User: The target is MORN repeat containing 2: NQVAVCAELLFLSLQATELAAQGESQSSENLSSTPVSTPEVFKINFIFPNGDKYDGDCTRTSSGIFERNGIGIHTTPNGIVYTGSWKDDKMNGFGRLEHFSGAVYEGNFKDNMFHGLGTYTFPTGAKYTGNFNENRVEGEGQYTDIHGLEWCGNFHFTAAPGLRLKLHM
The starting design is a 77-residue minibinder: MTKEEAIESALSMFKELLEMYFELTDDPEEEEEYDVDMTSLDDDGSSFRFRIKMKGKKDKDGEKEYEVEIISVEYDD

In silico complex, binder last:
Amino acid sequence: NQVAVCAELLFLSLQATELAAQGESQSSENLSSTPVSTPEVFKINFIFPNGDKYDGDCTRTSSGIFERNGIGIHTTPNGIVYTGSWKDDKMNGFGRLEHFSGAVYEGNFKDNMFHGLGTYTFPTGAKYTGNFNENRVEGEGQYTDIHGLEWCGNFHFTAAPGLRLKLHM
Amino acid sequence: MTKEEAIESALSMFKELLEMYFELTDDPEEEEEYDVDMTSLDDDGSSFRFRIKMKGKKDKDGEKEYEVEIISVEYDD
Repeated sequence: NQVAVCAELLFLSLQATELAAQGESQSSENLSSTPVSTPEVFKINFIFPNGDKYDGDCTRTSSGIFERNGIGIHTTPNGIVYTGSWKDDKMNGFGRLEHFSGAVYEGNFKDNMFHGLGTYTFPTGAKYTGNFNENRVEGEGQYTDIHGLEWCGNFHFTAAPGLRLKLHM
Repeated sequence: MTKEEAIESALSMFKELLEMYFELTDDPEEEEEYDVDMTSLDDDGSSFRFRIKMKGKKDKDGEKEYEVEIISVEYDD
């Protein structure tokens, strides 16, 4: 079910947020308060309490919190894998997010969300390549169905979000 | 290929992309409308214009529920 696949991608994003809050208590490393003018990058293998794993670049904040920063692989116990760039404990820059059902996003991320150019492969094998903004498909892109039929699409948002917010007030 | 086959392919793409978006959204209760233009890249250059409405909400058990409504489809040769 494509709905379940998408929900699990959001679960990975929520796990990334929780690492920043919990990193200080789950690190077995040094509690030094040494000031740093530029963050020193560490290579680590870390296992979170929920069973998630991180293998990659990490930095330590001035308060002693570990943050994923650089290139790394984050894996959940049920087989969701992110491989790519991290900034301040968030998926950011180029990366690949894989789900065990076969759903895959490869492209740019900003703050744990699909952003910029990317390709989403559905579990059926169909693909969409185009621009994303905060997980939303916007603008031009190309869709290839499971039979190889290709479409050029253009997504235009037609409703003003501010108008809808006023109506909800 | 037939007009009906082309329309079905485009609608399948649209449904998949909207389902992806609704699952990635933390606040699914907002209503949004889209115009989507699609053009075949294969050999006949068929063009479609879809007007769609999306909305989501949570049921009383906290489960996400969403609805995709296709308001209209126009086909140009």
Where do they meet?

Model: The binder's first helix lies across the target's aromatic residues, including Phe122, Tyr128, Tyr143, Trp151 and Phe155. Its first strand pairs with the target's backbone from Cys152 to Thr158. All structures and outcomes here are computed predictions, not measurements.

User: Call the best design so far the incumbent. Binder Glu23, in the helix, touches target Val3. Does Glu23→Asp retain, exceed or fall short of the incumbent's binding?

Model: It is predicted to fall short. No reliable pose emerges. The charge is unchanged, so the shorter reach may be responsible.

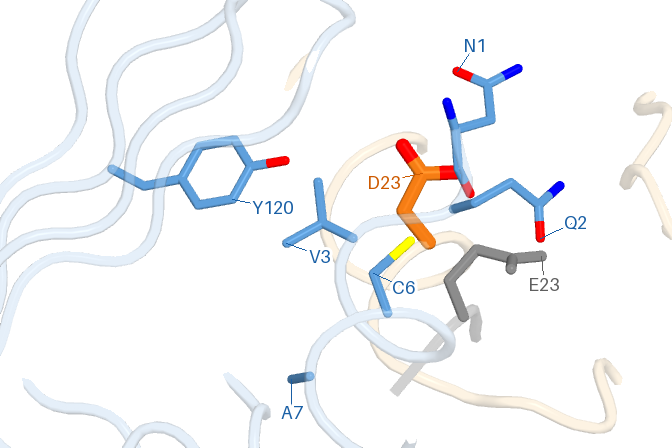
Glu23→Asp, with the old side chain gray, the new one orange, and target residues including Val3 and Tyr120 blue. Dashes in these pictures mark polar contacts in a single prediction; only those that persist from model to model count as bonds in the text.

User: Binder loop residue Met1 touches target Leu149, helical Tyr21 hydrogen-bonds to target Arg136, and strand residue Asp37 pairs with target Asn154. Should I worry about Met1→Val + Tyr21→Gln + Asp37→Ser?

Model: No, predicted binding is about level, so the incumbent stays. Val1 and Ser37 keep those contacts. Gln21 bonds to the backbone of target Asn135 and Val137, perhaps offsetting contacts lost along the binder's strand.

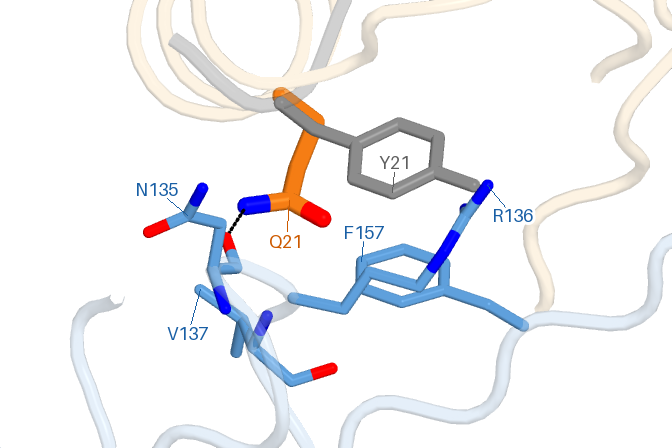
Tyr21→Gln with target Asn135, Arg136, Val137 and Phe157.

User: In the binder's helix, Glu16 rests on target Phe122 and hydrogen-bonds to Thr124 and Tyr143. Does binding rise after Glu16→Tyr?

Model: No, it is predicted to fall, with no dependable pose. A bulky ring probably cannot reproduce the carboxylate's hydrogen bonds.

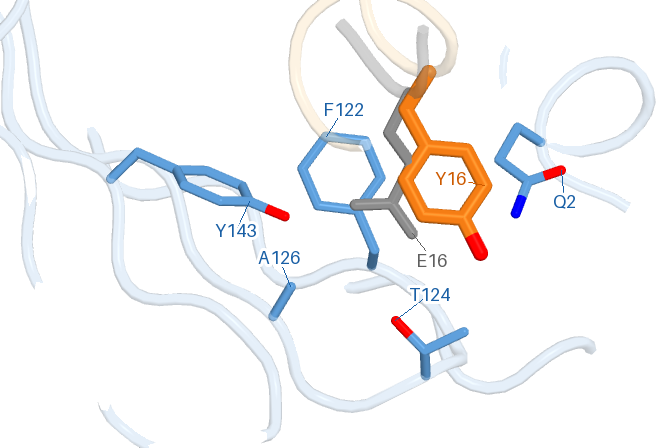
Glu16→Tyr with target Phe122, Thr124 and Tyr143.

User: Binder Glu19, also helical, has no lasting target contact. Does Glu19→Phe make the binder stick better?

Model: No, predicted binding worsens, and the binder's placement becomes uncertain. The contacts don't explain why.

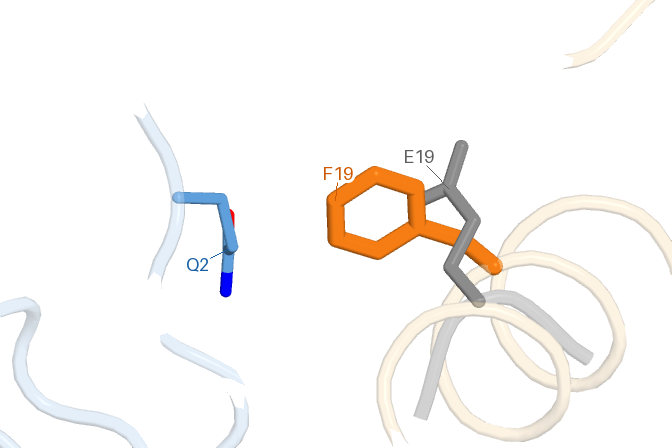
Glu19→Phe with target Gln2.

User: Binder strand residue Glu32 forms a salt bridge with target Arg136 and touches Phe157. Will Glu32→Asp bind worse?

Model: No, about equally in the model. The pose shifts and Asp32 only grazes target Phe157 and Thr158, suggesting the salt bridge is dispensable. The starting design remains the incumbent.

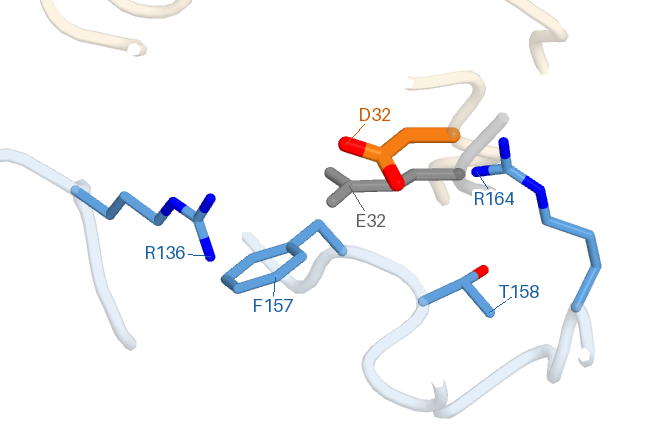
Glu32→Asp with target Arg136, Phe157 and Thr158.

User: With Glu32→Leu, replacing that same partner of target Arg136, is binding tightened or loosened?

Model: Tightened, by the look of the prediction, and Leu32 joins the incumbent. It only brushes target Arg136 and Thr158, but binder Tyr34 gains contact with target Phe155 and His156. Leucine suits strands better than aspartate does and may help this segment settle.

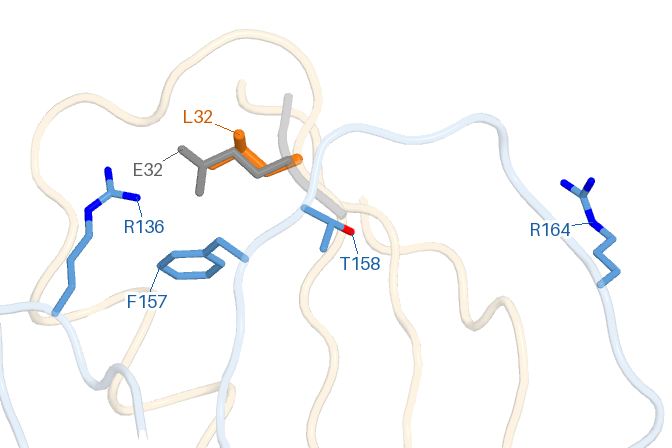
Glu32→Leu with target Arg136, Phe157 and Thr158.

User: Binder helix residue Glu5 grazes target Leu149, while the binder's Asp26, in a loop, and Ile71, in the third strand, make no regular contact. Does Glu5→Asp + Asp26→Tyr + Ile71→Met match, beat or trail the incumbent?

Model: It trails in predicted binding and is dropped. None of the new residues holds a target contact, leaving the cause unclear.

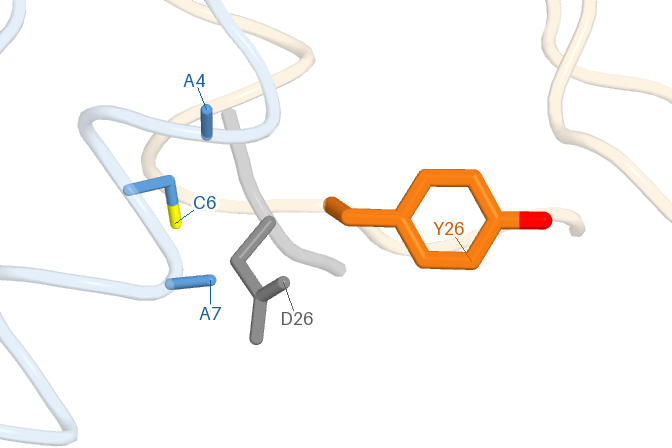
Asp26→Tyr with target Ala4, Cys6 and Ala7.

User: Binder loop residue Leu41 touches target Gln142, Glu150 and Cys152, and its neighbor Asp42 meets target Leu149 and Glu150. Binder Tyr75, in the third strand, has no steady partner. Is Leu41→Ile + Asp42→Ser + Tyr75→Trp cause for concern?

Model: No, it seems to leave modelled binding alone, and the incumbent stands. Ile41 keeps the backbone bond to target Glu150 and contact with Cys152, while Ser42 and Trp75 engage nothing consistently. Backbone pairing may matter most here.

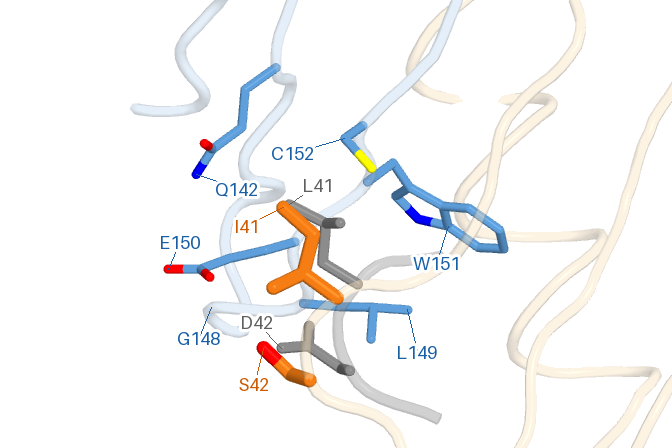
Leu41→Ile + Asp42→Ser with target Gln142, Leu149, Glu150 and Cys152.

User: Binder Leu24, in the helix, touches target Phe114 and Asn135. The binder's helical Ala10 and third-strand Ser72 currently lack stable contacts. Does binding rise after Ala10→Phe + Leu24→Val + Ser72→Asn?

Model: No, it is predicted to stay flat, so none is kept. In a shifted pose, Phe10 reaches target Phe155, while Val24 retains only target Asn135. Gains and losses may cancel.

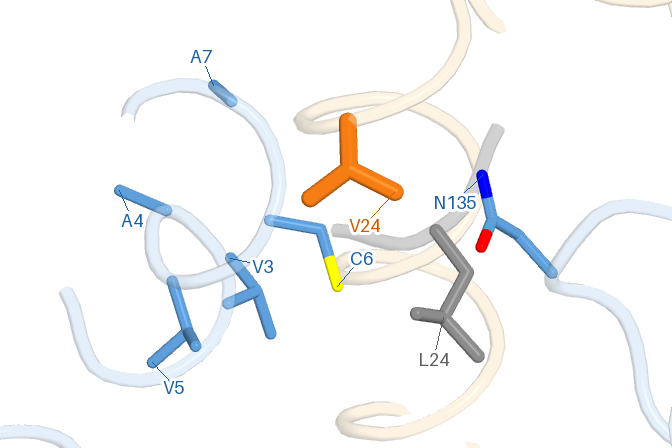
Leu24→Val with target Val5 and Asn135, the old binder overlaid on the new pose.

User: In the binder's helix, Glu5 grazes target Leu149 and Met13 rests on target Tyr143. Strand residue Ser40 touches target Trp151. Does Glu5→Phe + Met13→Lys + Ser40→Pro improve the grip?

Model: No, predicted binding is far worse, with no trustworthy pose. Lysine may bury a charge among aromatics, and proline may disrupt strand pairing, but this round cannot apportion blame.

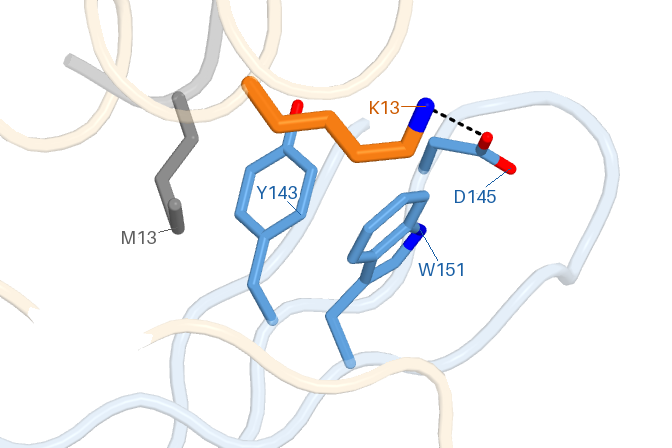
Met13→Lys with target Tyr143, Asp145 and Trp151.

User: The binder's helix sets Leu17 against target Tyr128 and Phe155, and Leu24 against target Phe114 and Asn135. Binder Ile71 has no regular partner. Will Leu17→Lys + Leu24→Asp + Ile71→Phe bind worse?

Model: Yes, far worse by prediction, and no convincing pose appears. Putting charges against this hydrophobic surface is the likely cost, though no substitution is isolated.

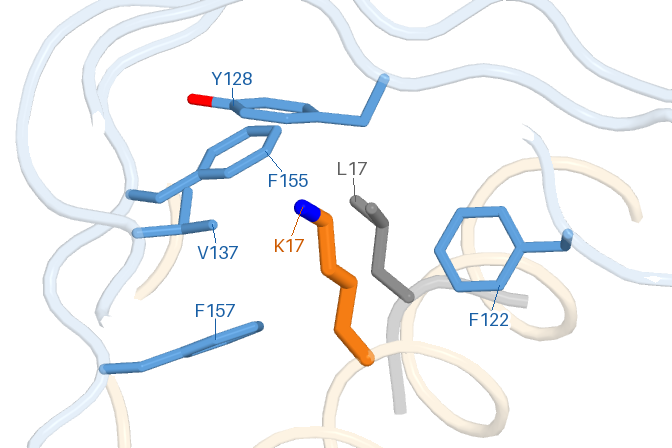
Leu17→Lys with target Phe122, Tyr128 and Phe155.

User: Binder helix residue Ser9 hydrogen-bonds to target Asp145 and Trp151, and binder Leu17 and Leu24 sit as just described. Does Ser9→Arg + Leu17→Met + Leu24→Val tighten or loosen binding?

Model: It tightens predicted binding greatly, and all three enter the incumbent. Arg9 lies against target Leu149 and Trp151. Met17 keeps leucine's partners and adds target Phe122 and Val137. Val24 keeps both contacts and gains a backbone hydrogen bond to target Asn135.

Flexible methionine may fit the aromatic surface better, and arginine's long chain can cover a ring. No single substitution can take the credit, and Val24 also appears in an earlier, neutral round.

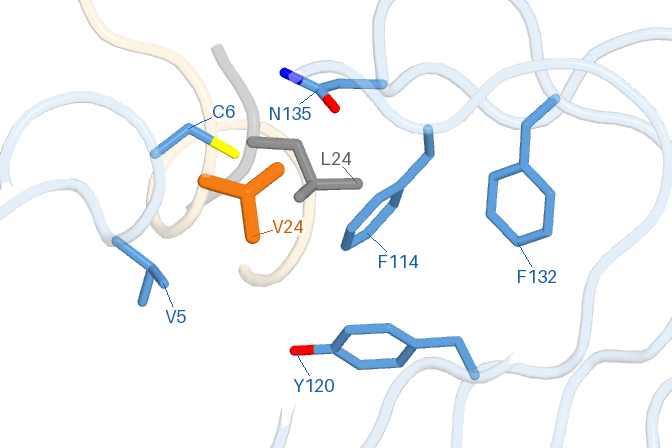
Leu24→Val with target Phe114, Tyr120, Phe132 and Asn135.

User: Binder strand residue Tyr34 now bonds to target Val137's backbone and touches Phe155, His156 and Phe157. Binder Thr39 pairs with target Cys152, while Lys57, in the binder's second strand, has no stable contact. Does Tyr34→Leu + Thr39→Ser + Lys57→Tyr stick better?

Model: No, computed binding is far worse. The pose moves, and Leu34 keeps only target Phe157. Ser39 preserves the pairing and Tyr57 stays unengaged, so losing Tyr34's ring and hydroxyl is the likeliest cause, though unproven.

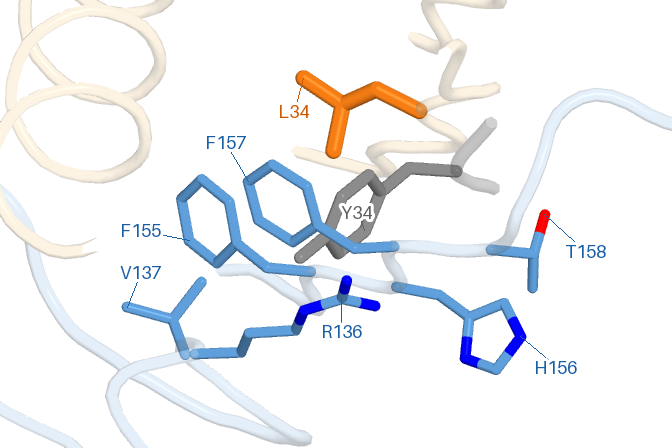
Tyr34→Leu with target Val137, Phe155, His156 and Phe157.

User: Binder strand residue Met38 spans target Trp151 and Phe155. Is Met38→Ala going to bind worse?

Model: Yes, much worse in the prediction. Ala38 touches target Trp151 but no longer reaches Phe155, and the helix's contacts rearrange. The small side chain probably leaves a gap between the rings.

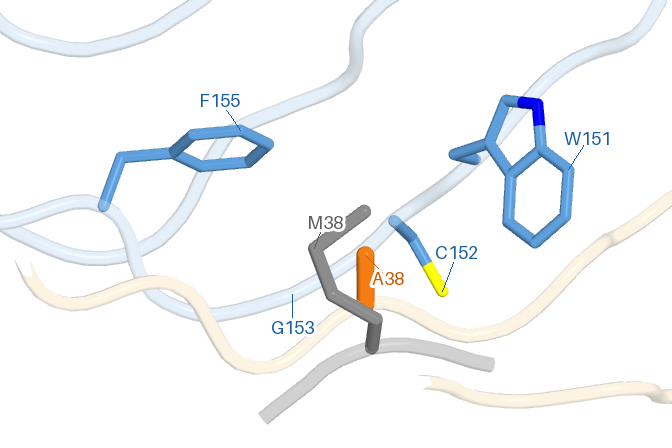
Met38→Ala with target Trp151 and Phe155.

User: In the incumbent's helix, Glu23 now makes a backbone bond with target Val5 and hydrogen-bonds to His99. Does Glu23→Asp retain, exceed or fall short of this incumbent's binding?

Model: It is predicted to fall far short. Asp23 holds no lasting contact, and several helix contacts change. As in the first round, length appears to matter beyond charge.

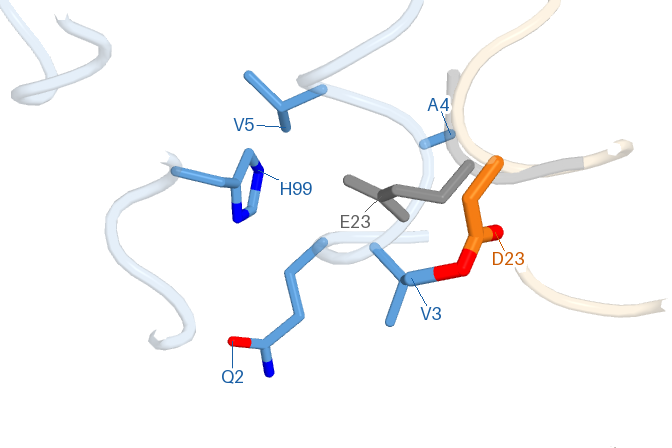
Glu23→Asp with target Val3, Val5 and His99.

User: Which design comes out best overall?

Model: Ser9→Arg + Leu17→Met + Leu24→Val + Glu32→Leu, which has a confidently modelled interface and far better predicted binding than the start.

Its sequence is: MTKEEAIERALSMFKEMLEMYFEVTDDPEEELEYDVDMTSLDDDGSSFRFRIKMKGKKDKDGEKEYEVEIISVEYDD

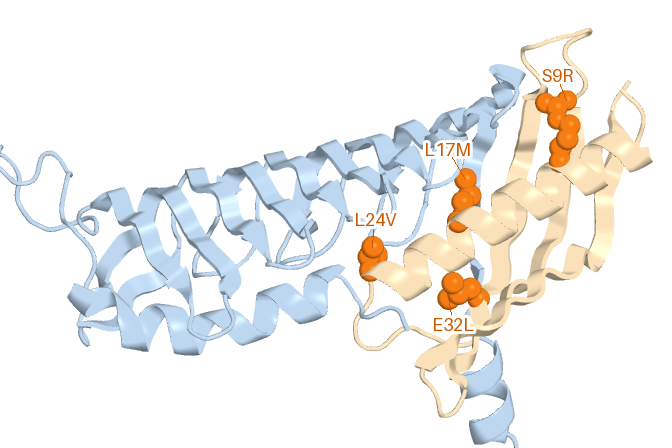
The final complex, with the target pale blue, the binder pale orange, and side chains that differ from the start as orange spheres.

User: What does this target want from a binder?

Model: The predictions favor substantial nonpolar side chains over its aromatic face: binder Met13, Met17 and Met20 from the helix, and Met38 and Tyr34's ring from the strand. Of these, only Met38 is tested alone. They also favor glutamate at binder positions 16 and 23 for hydrogen bonding, leucine over an acid at 32, and intact backbone pairing along 33 to 41. Arg9, Met17 and Val24 are supported as a set.

They disfavor shortening binder Glu23 or Met38 and placing aromatics at 16 or 19. Less certainly, because the substitutions come in groups, they disfavor charges at 13, 17 or 24, proline at 40, and leucine in place of Tyr34.